The target is a fibronectin type-III domain of human receptor-type tyrosine-protein phosphatase beta.

Target sequence: APSPPSLMSFADIANTSLAITWKGPPDWTDYNDFELQWLPRDALTVFNPYNNRKSEGRIVYGLRPGRSYQFNVKTVSGDSWKTYSKPIFGSVRTKPD

Starting nanobody (VHH), numbered sequentially: EVQLVESGGRLVRTGGSLRLSCAASGSVSRLDVMGWFRQAPGKEREVVALIRLRSGDTWHADFVKGRFTISRDNAKNTVYLQMNSLKPEDTAVYYCAATYEEEDRTYWGQGTQVTVSS

The two are predicted to dock like this:
Amino acid sequence: APSPPSLMSFADIANTSLAITWKGPPDWTDYNDFELQWLPRDALTVFNPYNNRKSEGRIVYGLRPGRSYQFNVKTVSGDSWKTYSKPIFGSVRTKPD
Amino acid sequence: EVQLVESGGRLVRTGGSLRLSCAASGSVSRLDVMGWFRQAPGKEREVVALIRLRSGDTWHADFVKGRFTISRDNAKNTVYLQMNSLKPEDTAVYYCAATYEEEDRTYWGQGTQVTVSS
Repeated sequence: APSPPSLMSFADIANTSLAITWKGPPDWTDYNDFELQWLPRDALTVFNPYNNRKSEGRIVYGLRPGRSYQFNVKTVSGDSWKTYSKPIFGSVRTKPD
Repeated sequence: EVQLVESGGRLVRTGGSLRLSCAASGSVSRLDVMGWFRQAPGKEREVVALIRLRSGDTWHADFVKGRFTISRDNAKNTVYLQMNSLKPEDTAVYYCAATYEEEDRTYWGQGTQVTVSS
């Protein structure tokens, strides 16, 4: 399994959006993507607009105001047969309305 | 992969209304979320409204709350943005966006220009 990411951080925290970043695994790691997940998964839709799979961050939209979220990120290796690292976790609260 | 085609953007006066459409074609069966982003000159692209196609759940940015409404027509694989009470600050290129289930890659349309004059 690939090495996990590290150094999760949050920036530009707003009421319904935020930026999340991390440091990817070492350059010699055989990986091609990261998997980002969050909880709670509210009834409203959350959308991640990044198109660069190996980008070490995302901007997350469609969150609820004043709500705590736990994010996790895994490193992804493989194409048809994917393998995943252990996750790293971070928590953040969006700003109130 | 999905192809997204926006339409409906035009010049409109302050206080006016406009309806944008985004038709999805190609690989549409596993589409999960569609929505609208906008980008004004010199600014970053920002989310306007989102809809989860299967459930119909919607989300709208605070700056359009009460003025814009996203909706869907799953039979036509189309989402709409009804824009009311338009203001000059709503002037932007409006982009349709979509993502597939279990992916975080975003697919974009080419955009449609909305211009709101005073």

All structures and binding effects described here are computed, and none has been checked by experiment.

The first variant, R52T in the binder's CDR2, is disfavored by the calculation. Threonine removes a long, positively charged side chain, but neither the variant nor the starting nanobody can be placed reliably on the target, so contacts do not explain the loss. The starting sequence remains the template, the best design so far and the basis for the next mutation.

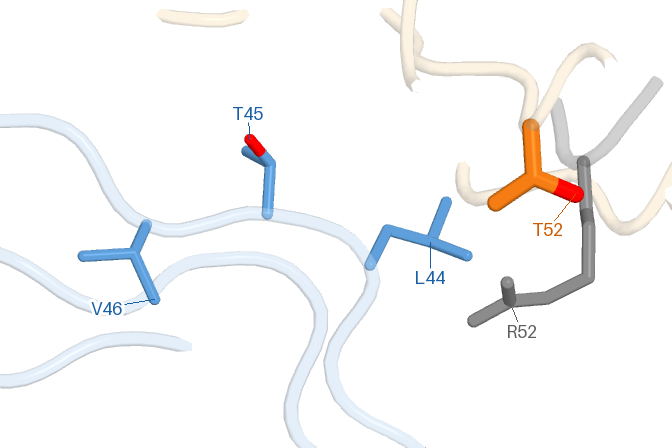
R52T near target L44, T45 and V46, with the old side chain in gray, the new one in orange and target residues in blue. Only one of the repeated predictions is pictured each time, with dashes for its possible hydrogen bonds; the text counts only contacts that most of the models share.

W59L, also in CDR2, leaves the modelled interaction essentially unchanged. The binding mode is uncertain with either tryptophan or the smaller leucine, so the comparison says little about this position, and W59 stays.

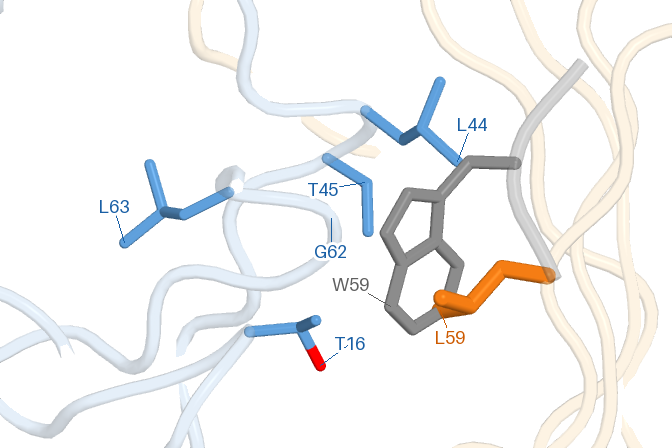
W59L with target T16, L44, T45, G62 and L63.

With T99F in CDR3, the modelled interaction gets much stronger. The nanobody now adopts a well-defined pose in which F99 rests against target T45 and F47. The phenyl ring probably supplies a broad nonpolar surface that the short, polar threonine lacks. This variant becomes the template.

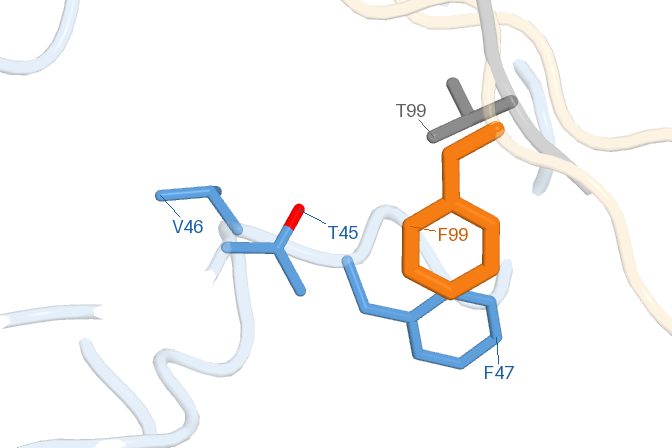
T99F beside target T45, V46 and F47, with the earlier binder superimposed on the variant's pose.

F99D is strongly disfavored by the calculation. Without the ring against target T45 and F47, the nanobody no longer has a reliable pose. Burying a carboxylate beside a phenylalanine is likely to be costly, and the template keeps F99.

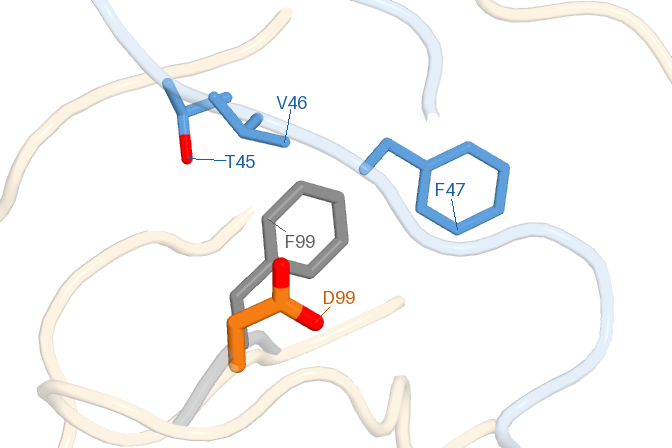
F99D overlaid on the template's pose, near target T45, V46 and F47.

The modelled interaction also gets much weaker with F99S, and the placement is again uncertain. Serine is uncharged, which suggests that losing the packing against target T45 and F47 is damaging even when no charge is introduced.

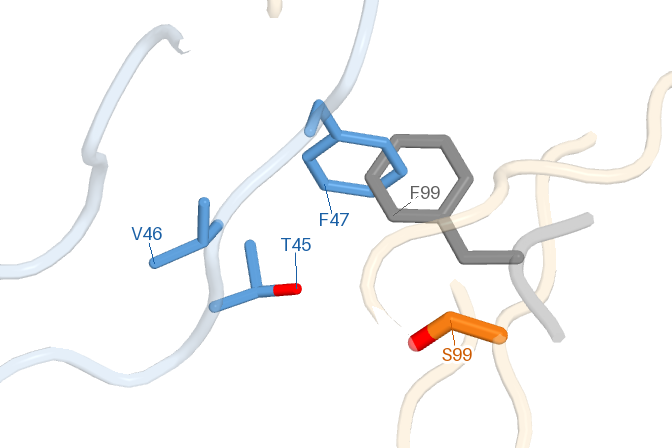
F99S with target T45, V46 and F47.

T106A in CDR3 weakens the modelled interaction. Alanine still touches target F47, but the backbone hydrogen bond from this position to target N51 disappears. Elsewhere, binder R52 gains contacts with target A43 and L44, and binder D104 with target V46. These apparently do not offset the other losses: binder F99 and E101 release target T45, and binder E103 loses its salt bridge to target R53. Threonine, which is retained, may help hold CDR3 in shape.

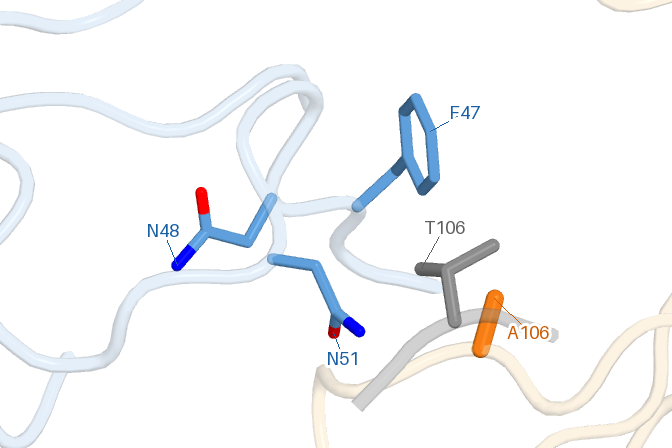
T106A alongside target F47, N48 and N51.

The calculation strongly disfavors F99M. Although methionine is hydrophobic and fairly large, it does not preserve the defined pose against target T45 and F47. Together with the threonine, aspartate and serine results, this suggests that the site needs the flat, rigid shape of a ring as well as nonpolar character.

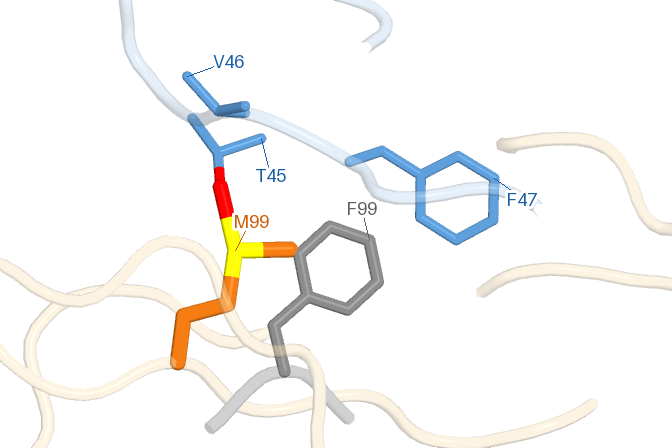
F99M near target T45, V46 and F47.

D57R in CDR2 makes the modelled interaction much stronger. Aspartate only grazes target L44, whereas arginine lies against it and hydrogen-bonds to the backbone of target D42 and G62. The likely advantage is a longer side chain that can donate hydrogen bonds to carbonyl oxygens, which a carboxylate cannot do. D57R joins T99F in the template.

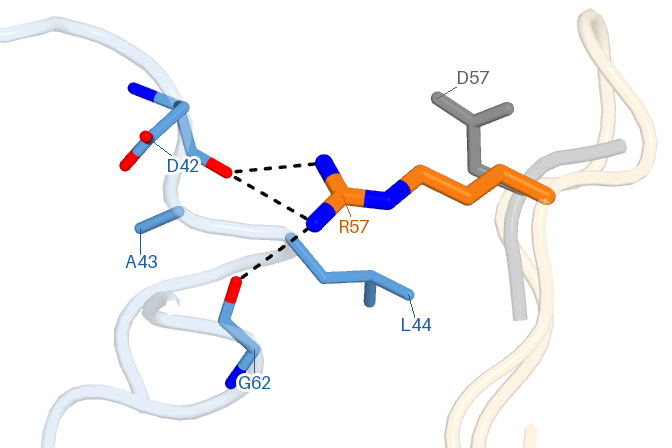
D57R with target D42, A43, L44 and G62.

In CDR1, V33N gives a weaker modelled interaction and is not kept. Valine contacts target L44 and T45; asparagine keeps the L44 contact and hydrogen-bonds to its backbone, but leaves T45. The pose shifts, bringing binder L50 against target T45 and moving the hydrogen bonding of binder R52 from the backbone of target L44 to that of R41 and A43. Binder F99 also separates from target F47, and binder D62 from target N15. A polar group here seems to disturb more than it adds.

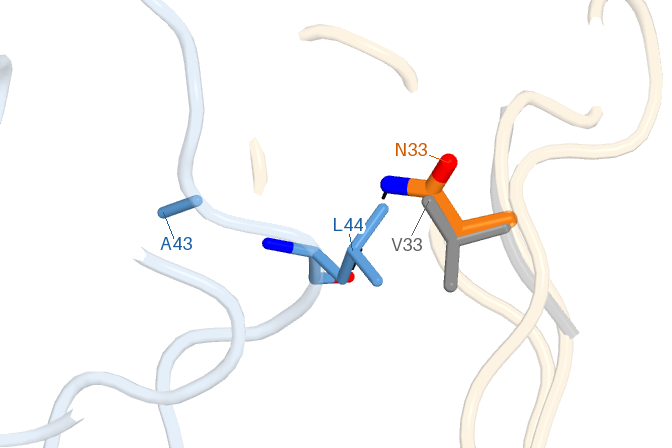
V33N beside target A43 and L44, with the template superimposed on the variant's pose.

D104Q in CDR3 is disfavored by the calculation. Aspartate sits near the like-charged target D33, yet it forms a salt bridge with target R58 and both touches and hydrogen-bonds to target N48. Glutamine removes the repulsion and hydrogen-bonds to target D33, R58 and the F34 backbone, but gives up the salt bridge and the N48 contacts. Those appear to be worth more, and D104 stays.

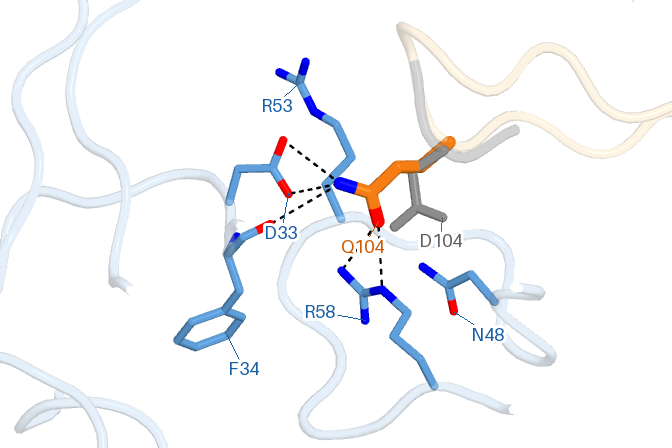
D104Q among target D33, F34, N48, R53 and R58.

With R57Y, the modelled interaction gets much weaker. The defined pose, in which arginine engages the backbone of target D42 and G62, is lost. A rigid ring tipped with a hydroxyl is probably a poor substitute for a flexible chain ending in a guanidinium group.

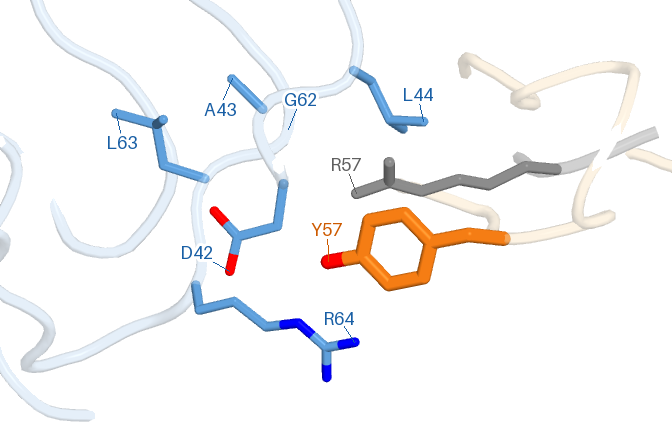
R57Y near target D42, A43, L44, G62, L63 and R64.

L31I in CDR1 is favored by the calculation. Neither isomer makes a lasting contact with the target. Elsewhere, binder V33 loses its packing with target L44, and binder E103 its salt bridge with target R53, so the contacts do not account for the gain. The template now carries L31I, D57R and T99F.

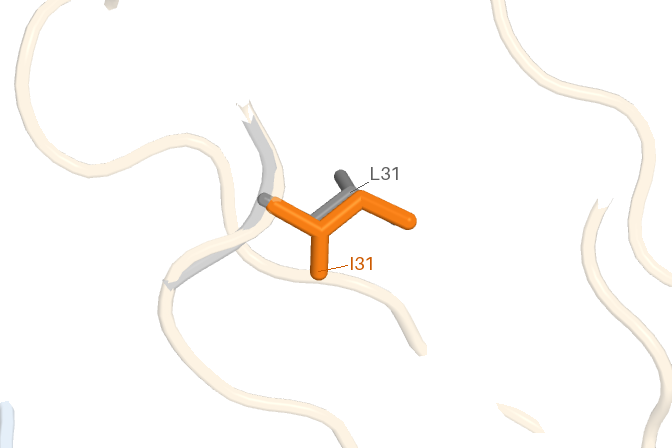
L31I, with no target residue near enough to be shown.

R52S greatly weakens the modelled interaction. Arginine hydrogen-bonds to the backbone of target L44, while serine makes no persistent contact. Binder R57 loses a hydrogen bond that it makes in this template to the target A43 backbone, and comes near the like-charged target R64. Binder E103 and D104 also lose contacts with target R53 and N48, respectively. In line with R52T, a short hydroxyl side chain seems unable to replace arginine's reach.

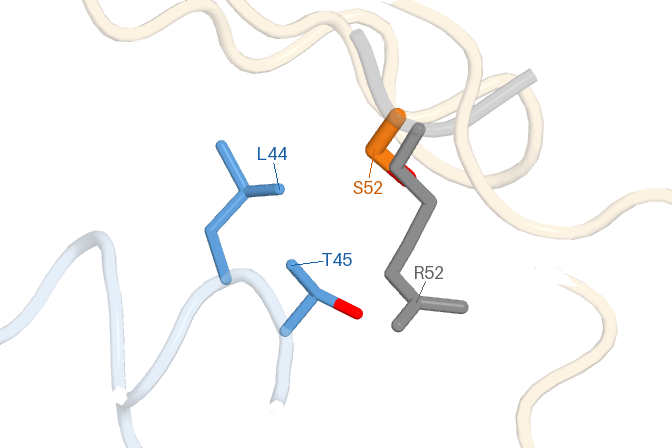
R52S with target L44 and T45.

The R57I variant is strongly disfavored by the calculation. Isoleucine only brushes target L44, and its side chain cannot hydrogen-bond to the backbone of target D42, A43 or G62. As with aspartate and tyrosine, the result points to a need for both length and hydrogen-bond donors.

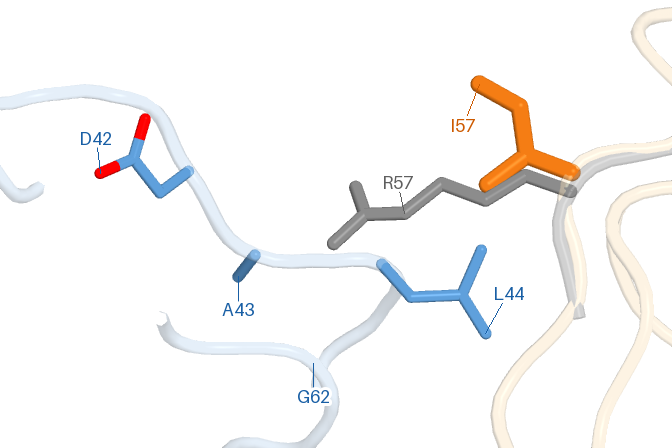
R57I alongside target D42, A43, L44 and G62.

For E101Q in CDR3, the modelled interaction gets weaker. Glutamine keeps the hydrogen bond to target T45 and adds packing against it, so the local contacts do not explain the decline. The loss of the bond between binder R57 and the target A43 backbone may contribute. The template retains E101.

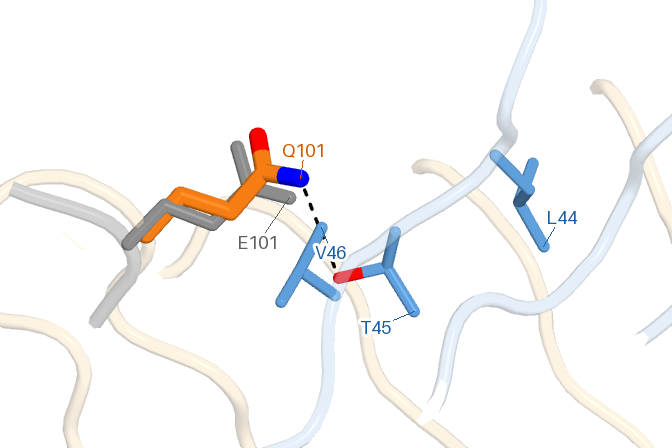
E101Q near target L44, T45 and V46.

The calculation disfavors W59Q. Tryptophan hydrogen-bonds to target T16 and lies across target Y61 and G62. Glutamine touches T16 and G62, but loses the hydrogen bond and the Y61 contact. The indole appears useful in this pose and is kept; W59L may have been neutral because that earlier template had no settled interface to disrupt.

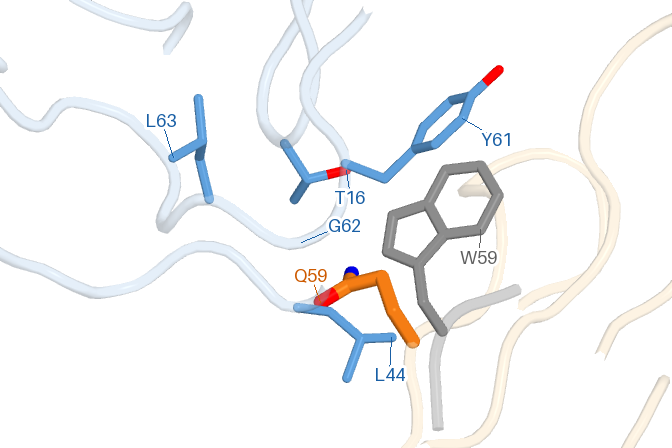
W59Q with target T16, L44, Y61, G62 and L63.

E101M makes the modelled interaction much weaker. Methionine loses the hydrogen bond to target T45 and finds no stable contact in its place. Binder R52 gains packing with target L44, but binder R57 releases target A43 and approaches target R64. The backbone hydrogen bonds from binder E103 and T106 to target R53 and N51 also break. Since glutamine costs less, a polar link to T45 probably helps position CDR3.

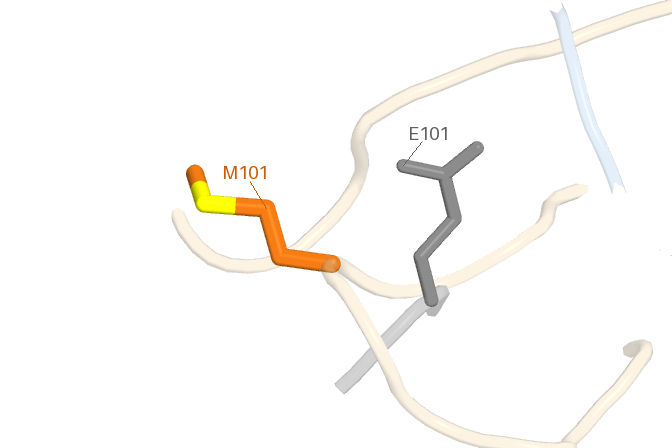
E101M with the template superimposed on the variant's pose and no target residue near enough to be shown.

The best design overall combines L31I, D57R and T99F. Its interface is predicted with confidence, and its modelled interaction is much stronger than that of the starting nanobody.

Final sequence: EVQLVESGGRLVRTGGSLRLSCAASGSVSRIDVMGWFRQAPGKEREVVALIRLRSGRTWHADFVKGRFTISRDNAKNTVYLQMNSLKPEDTAVYYCAAFYEEEDRTYWGQGTQVTVSS

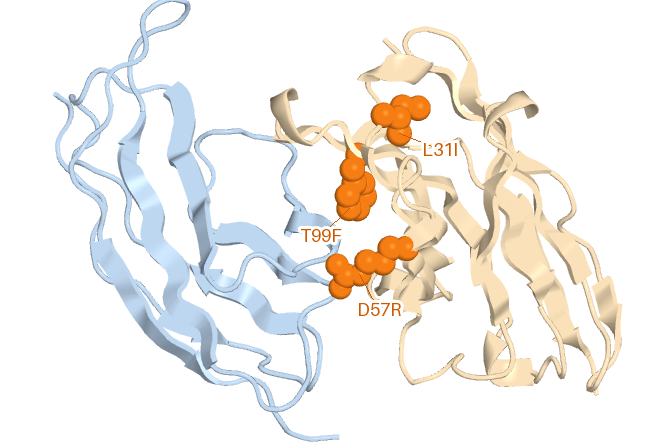
The final complex, with the target in pale blue, the binder in pale orange and the mutated side chains as orange spheres.

The predictions favor a binder that covers the target strand from L44 to F47, along with target Y61, and surrounds this packing with hydrogen bonds. Phenylalanine is preferred at binder position 99, where it joins T106 and the framework residues F37 and W108 around target F47. Binder V33 offers a small nonpolar contact to target T45, while binder V47, L50 and the large aromatic W59 cover target Y61. Arginines at binder positions 52 and 57 reach the target backbone. In CDR3, glutamate at 101 suits target T45, aspartate at 104 suits target N48 and R58, and threonine at 106 supports the backbone bond to target N51. Isoleucine is preferred to leucine at binder position 31, for reasons that remain unclear.

The calculation argues against nonaromatic residues at binder position 99, replacing either arginine, polar amides at 33 or 59, neutralizing 101 or 104, and trimming 106 to alanine. An added local contact is not enough to strengthen predicted binding when the same mutation costs established contacts elsewhere.